Antibody Fv variants against holo-[acyl-carrier-protein] synthase

The site on Herpetosiphon aurantiacus holo-[acyl-carrier-protein] synthase poses a problem of mixed chemistry. Its helices set aromatic rings among arginines and acidic residues, beside a glycine-containing loop, so a binder must cover nonpolar surface while accommodating charges that are costly to remove from water. All structures and effects here come from computation, not experiment.

Target sequence: MLVTGVDLIEIDRINQAVSRWGQRFARRVWTEAEWLRCRDSAQSLAARWAAKEAAAKALGVGLKGIGHPACAVAWREIEVANDTQGKPLLRLHGAAQQRANELGIRHWSVSLSHSGDQAIAFVVGMG

Starting Fv: VH: EVQLVQSGAEVKKPGSSVKVSCKASGYSFSYNIIHWVRQAPGQGLEWIGEILVIFELTKYNQKFKDRATLTVDKSTSTAYMELSSLRSEDTAVYYCARIDLLLYQGYLDVWGQGTLVTVSS VL: DIQMTQSPSSVSASVGDRVTITCKASQSIGINLAWYQQKPGKSPKLLIYKAGNLASGVPSRFSDSGSGTDFTLTISSLQPEDFATYFCQQENSSPWTFGGGTKVEIK

Predicted starting complex, target first:
Amino acid sequence: MLVTGVDLIEIDRINQAVSRWGQRFARRVWTEAEWLRCRDSAQSLAARWAAKEAAAKALGVGLKGIGHPACAVAWREIEVANDTQGKPLLRLHGAAQQRANELGIRHWSVSLSHSGDQAIAFVVGMG
Amino acid sequence: EVQLVQSGAEVKKPGSSVKVSCKASGYSFSYNIIHWVRQAPGQGLEWIGEILVIFELTKYNQKFKDRATLTVDKSTSTAYMELSSLRSEDTAVYYCARIDLLLYQGYLDVWGQGTLVTVSS
Amino acid sequence: DIQMTQSPSSVSASVGDRVTITCKASQSIGINLAWYQQKPGKSPKLLIYKAGNLASGVPSRFSDSGSGTDFTLTISSLQPEDFATYFCQQENSSPWTFGGGTKVEIK
């Protein structure tokens, strides 16, 4: 079974939310590892926001705060990690991982990019 | 198109509370920051607080932090402002206004029509 | 709190006049300033945000200038529908404070 998701976000919207709400906002969205890696790069934070939305679409679920409450997973349960070469990897936790198990999806790929004022993420899952 | 429609005028006694509603139309409600602003008769505008709908995070003007409560009901796309321990100086028109988190540089681009709250003994 | 000081408090003008309104912040707010128009009995309407960005549907006769602490709103040729009260608001830091307003009246 093959699942996909894509999402596009304006970088400045994410930057403004972080600037305005600080850790109260950021803690809801990014893991400690994501934050430590990306906090000085508005593009990188925005790309990871887009990756979480893209992964939720691929899983057919909402994210907490948007989407249907019965099917919502936490933003932090969808994590963008990196390998030793710096390549982004998708890691799922908690309810997001449980949903992937229900769908029989065992392998994930993520690609991140940004250009101008926008960031994009593309997610593929395969079982 | 986004619209904000507020509840009707209220007359309250000192010491009581008022809860003003602000109903938004549109699917972008979760990405809004809803601000509450008041205007006493013949006076300028005073910011009460804001709520970031997606995570229900609130900020309050320090002047109101012990008396104002901002909430949302996402299922009805409605924001609420409750002000307790009302005094005569709380007589004002109360406005909701929004900033869309998804729109760059979210300034208060959509305003409700206002709700007159009169506090009299 | 950042105080916003508007001047003048009122101005009498005729249709076709150029009107300039000033707003001073008690500390630097960069370009984080918005201008609103309010007609009697109506809610405020956004005119300009973040230094020179006209809100949708706002005529080009409205413009602003400034950064830091000193800002101006200019109406290049006053029209009958422009008689209203104008407010600035800083959006640099909470609490989001407003200027005291400038009433533009018929001469």

Numbering is sequential along each chain and follows no antibody scheme. Antibody residues are marked heavy or light, and unmarked residues belong to the target. Each design is made from, and compared with, the template, meaning the best design so far.

(1) Heavy F55E, L57E and G106Y have a strongly unfavorable predicted effect on binding. In the template's CDR-H2, heavy F55 lies against target F25, R28, V29 and W75, and heavy L57 against W21, R24 and F25. The variant cannot be placed reliably on the target. Despite the nearby arginines, carboxylates probably suit this largely nonpolar patch poorly, although the CDR-H3 tyrosine may also contribute.

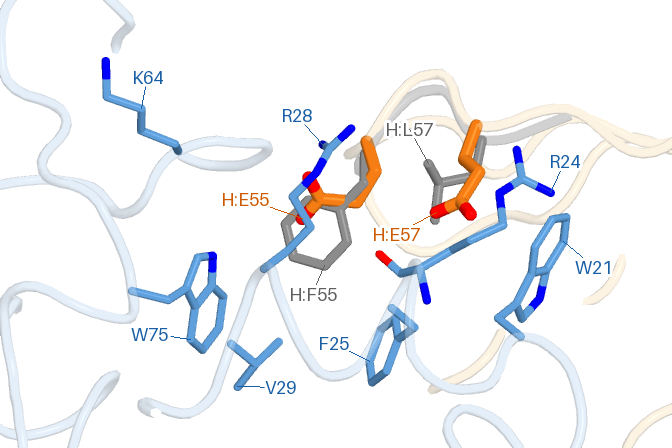
Heavy F55E and L57E are laid onto the template's pose near target W21, F25, R28 and W75, with old side chains gray, new ones orange and target residues blue. Each close-up shows one of several predicted models, with close polar atoms joined by dashes; the text counts only contacts that most of the models share.

(2) If heavy F55Y and L103W are made, the antibody is predicted to bind far worse. Again no dependable pose emerges. Tyrosine keeps the ring but may force a hydroxyl among target F25, V29 and W75. Alternatively, tryptophan may crowd CDR-H3, where heavy L103 only grazes R13.

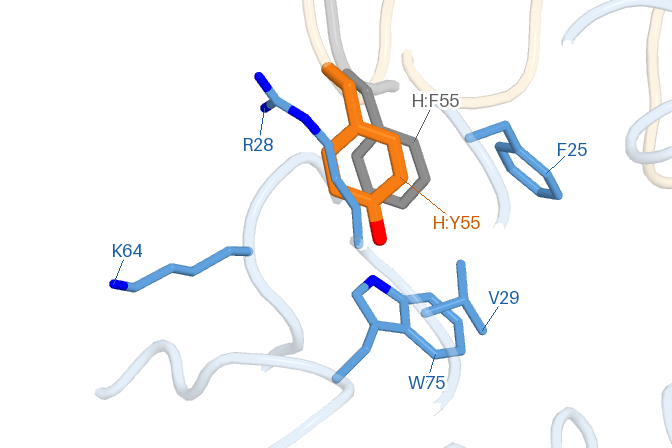
Heavy F55Y is shown with target F25, R28, V29 and W75.

(3) Heavy K59T with Y104P appears beneficial to modelled binding. Heavy K59 hydrogen-bonds to the R20 backbone and rests on W21, whereas threonine hydrogen-bonds to W21. In CDR-H3, the tyrosine skims E10, D12 and R13, and the proline only R13. Heavy I54 gains contact with W75. Proline may help by restricting the loop, but neither mutation is tested alone. This design becomes the template.

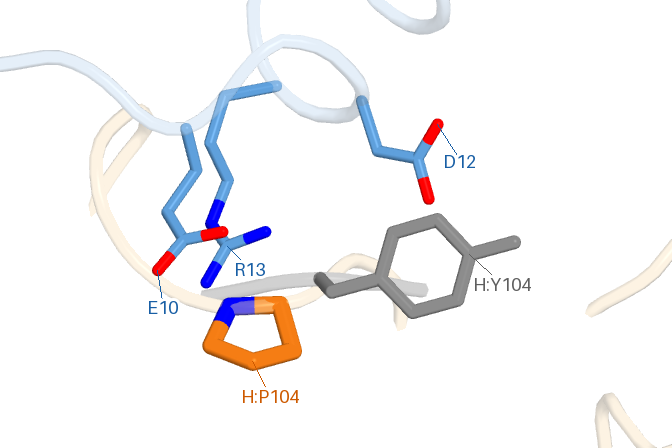
Heavy Y104P is shown with target E10, D12 and R13.

(4) Heavy I33T, T59K and D100S are expected, relative to the template, to benefit binding. The CDR-H1 threonine gives up isoleucine's contact with W21. The restored lysine meets W21 and R20 and bonds to the R20 backbone, despite their like charges. Heavy S100, replacing an aspartate with no steady contact, forms a backbone hydrogen bond to R13, as does heavy L101. These gains may outweigh the lost contacts of heavy S30 with G67 and heavy Y31 with W49. All three mutations are carried forward.

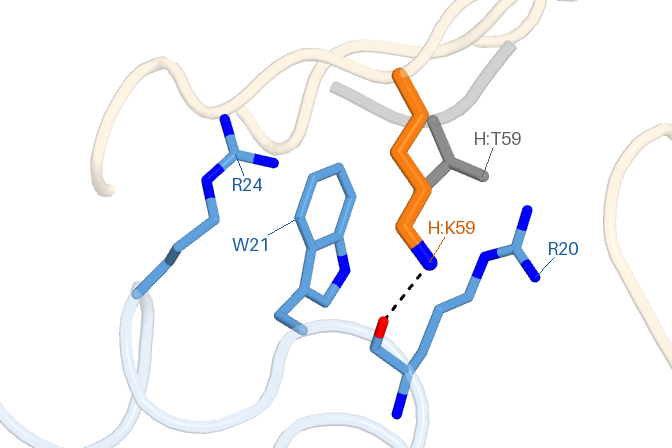
Heavy T59K is shown with target R20, W21 and R24.

(5) In terms of predicted binding, heavy L101I is neither a gain nor a loss. Leucine touches R13 and bonds to it through the backbone, while isoleucine touches A17 instead. The exchange seems even, and the template keeps leucine.

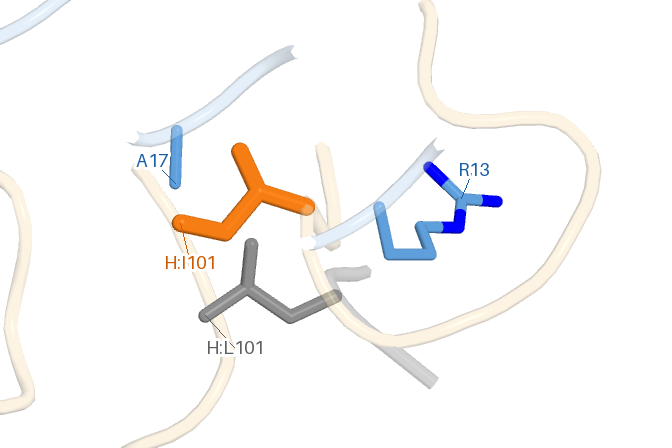
Heavy L101I is shown with target R13 and A17.

(6) The heavy S30Y, L57V variant is computed to bind far worse. In CDR-H1, tyrosine retains serine's contact with I66 but loses its hydrogen bond to the G65 backbone. The shorter valine still reaches W21 and R24, but not F25. Either loss could account for the decline.

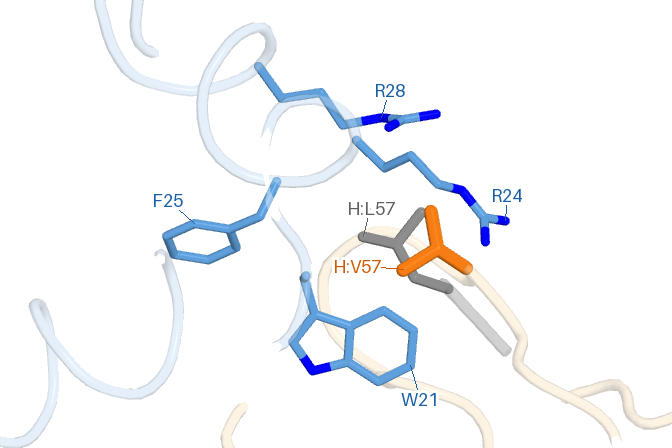
Heavy L57V is shown with target W21, R24, F25 and R28.

(7) Heavy Q105P has a favorable predicted effect on binding. The position itself hardly engages the target: glutamine brushes R13 and Q16, and proline only R13. Nearby, however, heavy L101 trades its backbone bond to R13 for contact with W49, and heavy L102 settles against I9 and W49. Proline plausibly shapes CDR-H3 so that both leucines reach nonpolar surface. This design becomes the template.

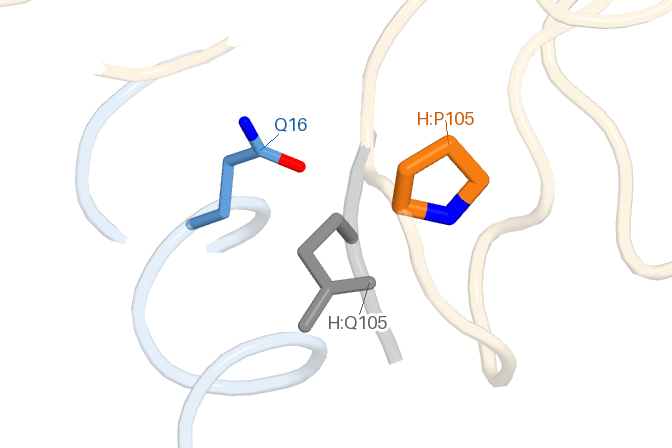
Heavy Q105P is shown with target Q16.

(8) If heavy Y31G and K59R are made, the antibody is expected to bind worse. Glycine gives up tyrosine's hydrogen bond to E53 and contact with I66, forming a backbone bond to R13 instead. Arginine reproduces lysine's contacts but brings its positive charge close to R20. Heavy I54 gains W49, while heavy L101 and L102 lose their contacts on the I9 and W49 surface. Both lost packing and repulsion are plausible causes.

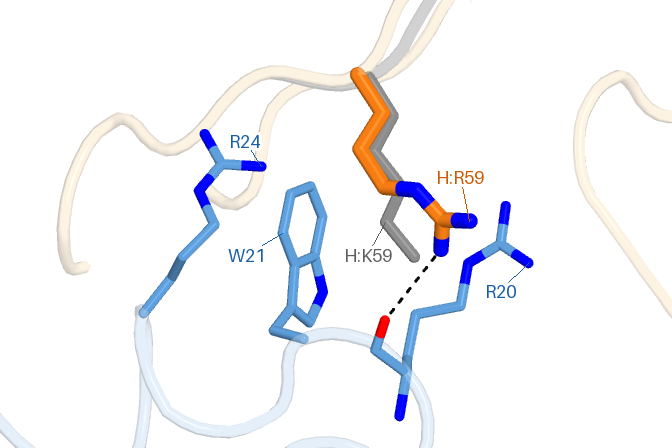
Heavy K59R is shown with target R20, W21 and R24.

(9) Heavy E56D with light N92Y appears inconsequential for modelled binding. Neither position, in CDR-H2 and CDR-L3 respectively, contacts the target consistently before or after mutation. The template is unchanged.

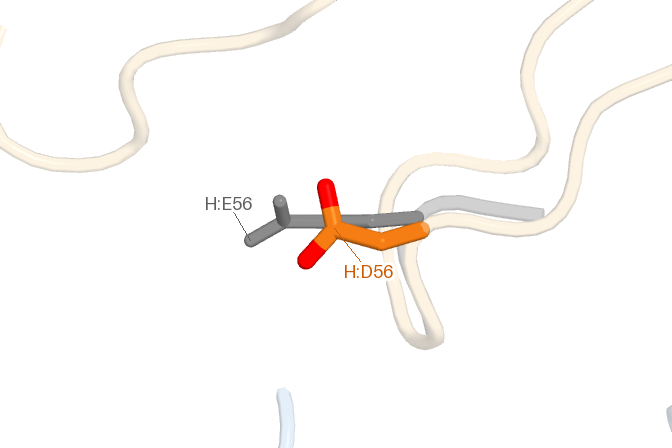
Heavy E56D is shown with no target residue close enough to draw.

(10) Heavy S30K, T58S and P105F are predicted, relative to the template, to impair binding. Lysine bonds to the backbone of I66 instead of G65, and heavy S58 preserves the backbone bond to R24. Phenylalanine reaches Q16 but removes proline's constraint, which may explain why heavy L101 leaves W49. Heavy I54 also shifts from W75 to W49, and heavy K59 no longer lies against R20, so no single cause stands out.

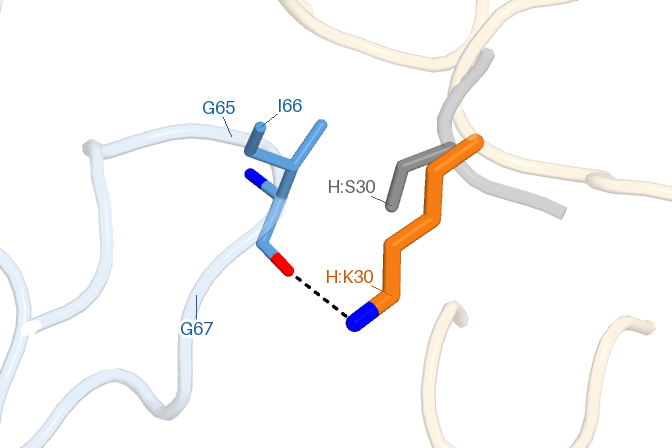
Heavy S30K is shown with target G65, I66 and G67.

(11) In terms of computed binding, heavy S30N with Y31D is about level with the template, which is retained. Asparagine keeps the bond to the G65 backbone and touches both G65 and I66. Aspartate loses tyrosine's bond to E53 and scarcely reaches I66. The tyrosine thus seems dispensable, unless asparagine compensates for it.

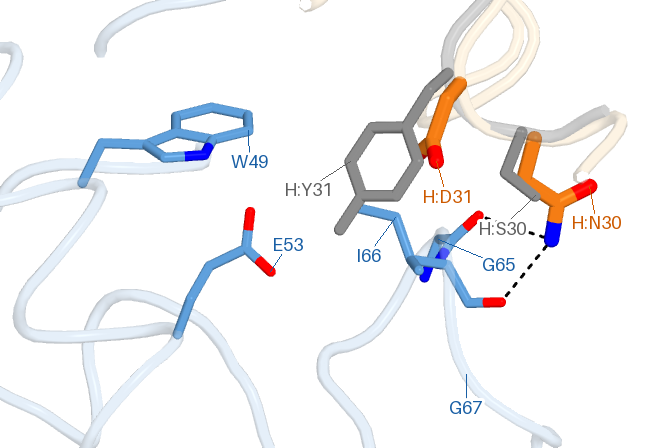
Heavy S30N and Y31D are shown with target W49, E53, G65 and I66.

(12) The heavy L103P variant is predicted to bind worse. Leucine only grazes R13, whereas proline contacts E10, and heavy P105 now rests on R13. However, heavy L101 loses W49, and heavy L102 loses both I9 and W49. A proline here probably bends the loop away from its more useful nonpolar contacts.

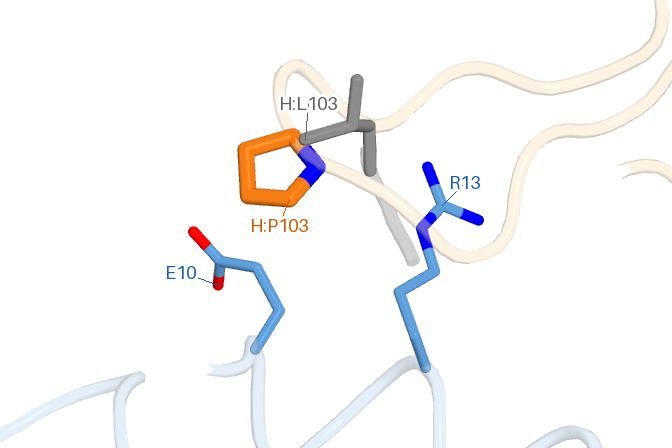
Heavy L103P is shown with target E10 and R13.

(13) Heavy S30I, I54Y and G106I have a strongly unfavorable computed effect on binding. Heavy I30 keeps contact with I66 but lacks the hydroxyl that bonds to G65. Heavy Y54 stays on G65 and I66 while exchanging W75 for W49. Heavy I106 touches Q16 without glycine's backbone bond to it. Heavy L101 and L102 both leave W49, perhaps displaced by the tyrosine, although the three effects cannot be separated.

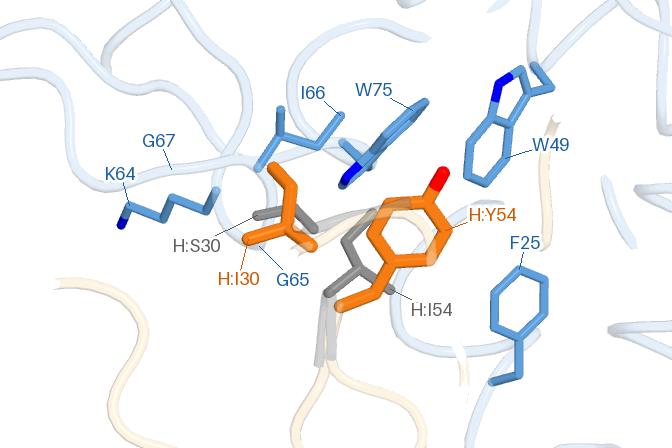
Heavy I54Y and S30I are shown with target W49, G65, I66 and W75.

(14) If heavy L57W and K59E are made, the antibody is predicted to bind far worse. Tryptophan adds R28 to leucine's contacts, but neighboring heavy T58 loses its backbone bond to R24, suggesting crowding. Glutamate, although opposite in charge to R20, cannot donate lysine's hydrogen bond to that residue's backbone and retains only W21. New packing of heavy Y31 against E53 and a bond from light E91 to Q16 evidently do not compensate.

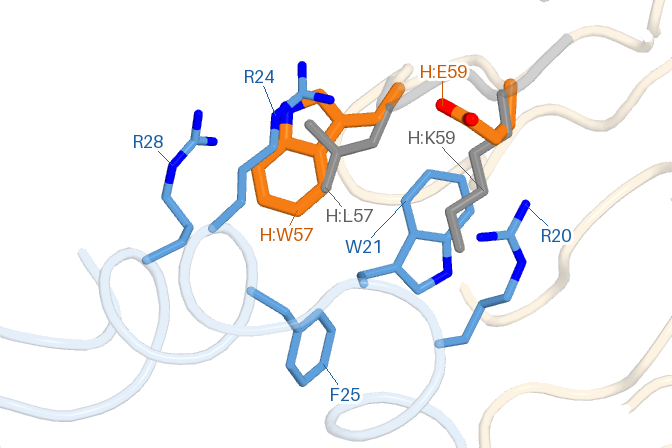
Heavy L57W and K59E are shown with target R20, W21, R24, F25 and R28.

(15) Heavy L103K appears neutral for modelled binding. A marginal contact with R13 becomes a backbone hydrogen bond. Neither side chain engages the target appreciably, which may explain the tolerance. The template keeps leucine.

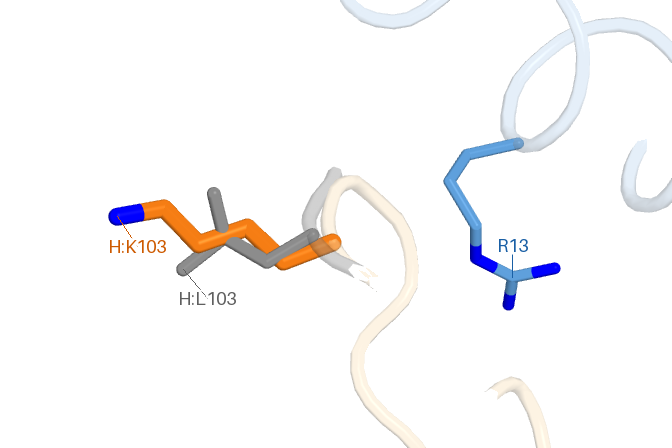
Heavy L103K is shown with target R13.

(16) Heavy E50L is expected, relative to the template, to be highly detrimental to binding. The CDR-H2 glutamate lies against R20 and W21 and forms a salt bridge with R20. Leucine keeps only W21, and heavy K59 also loses its packing against R20. This single mutation suggests that the arginine needs a countercharge at the interface.

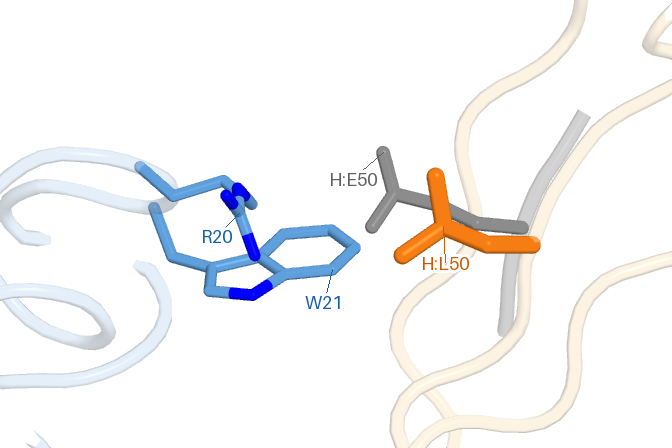
Heavy E50L is shown with target R20 and W21.

The best design overall is design 7, which carries heavy I33T, D100S, Y104P and Q105P. It is predicted to bind far better than the starting Fv, and its interface is modelled with confidence.

Final Fv: VH: EVQLVQSGAEVKKPGSSVKVSCKASGYSFSYNTIHWVRQAPGQGLEWIGEILVIFELTKYNQKFKDRATLTVDKSTSTAYMELSSLRSEDTAVYYCARISLLLPPGYLDVWGQGTLVTVSS VL: DIQMTQSPSSVSASVGDRVTITCKASQSIGINLAWYQQKPGKSPKLLIYKAGNLASGVPSRFSDSGSGTDFTLTISSLQPEDFATYFCQQENSSPWTFGGGTKVEIK

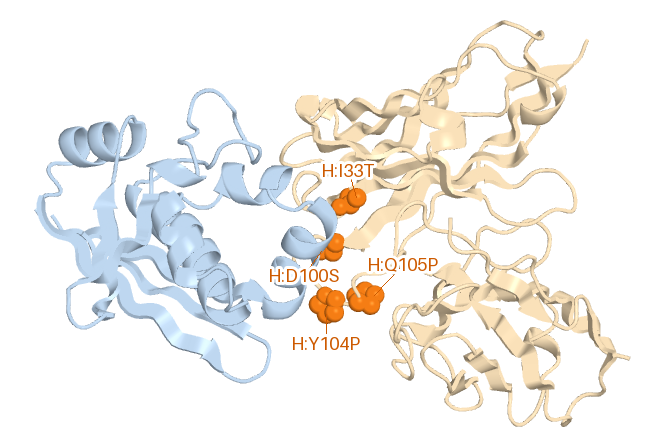
The final complex is shown with the target pale blue, the antibody pale orange and side chains that differ from the start as orange spheres.

The predictions favor a nonpolar CDR-H2 core, with heavy L52, I54, F55 and L57 covering target W21, F25, V29 and W75. Designs that add charge or alter size in this core all fare far worse, although each carries other mutations. Beside the core, R20 is best met by acidic heavy E50, supported by heavy K59 and light W96. A small hydrogen-bond donor at heavy position 30, serine or asparagine, suits the G65 backbone. Heavy K74 also bonds to G65, the backbones of heavy T58 and G106 bond to R24 and Q16 respectively, and light K50 pairs with D12.

In CDR-H3, the predictions favor prolines at heavy positions 104 and 105, with direct support for the latter, and aliphatic side chains at heavy 101 and 102 on the I9 and W49 surface. Heavy 31, heavy 56 and light 92 tolerate some change, and heavy 103 accepts lysine. The changes to avoid are removing the charge that faces R20, disturbing the CDR-H2 core, and drawing the CDR-H3 leucines off W49, as proline at heavy 103 does.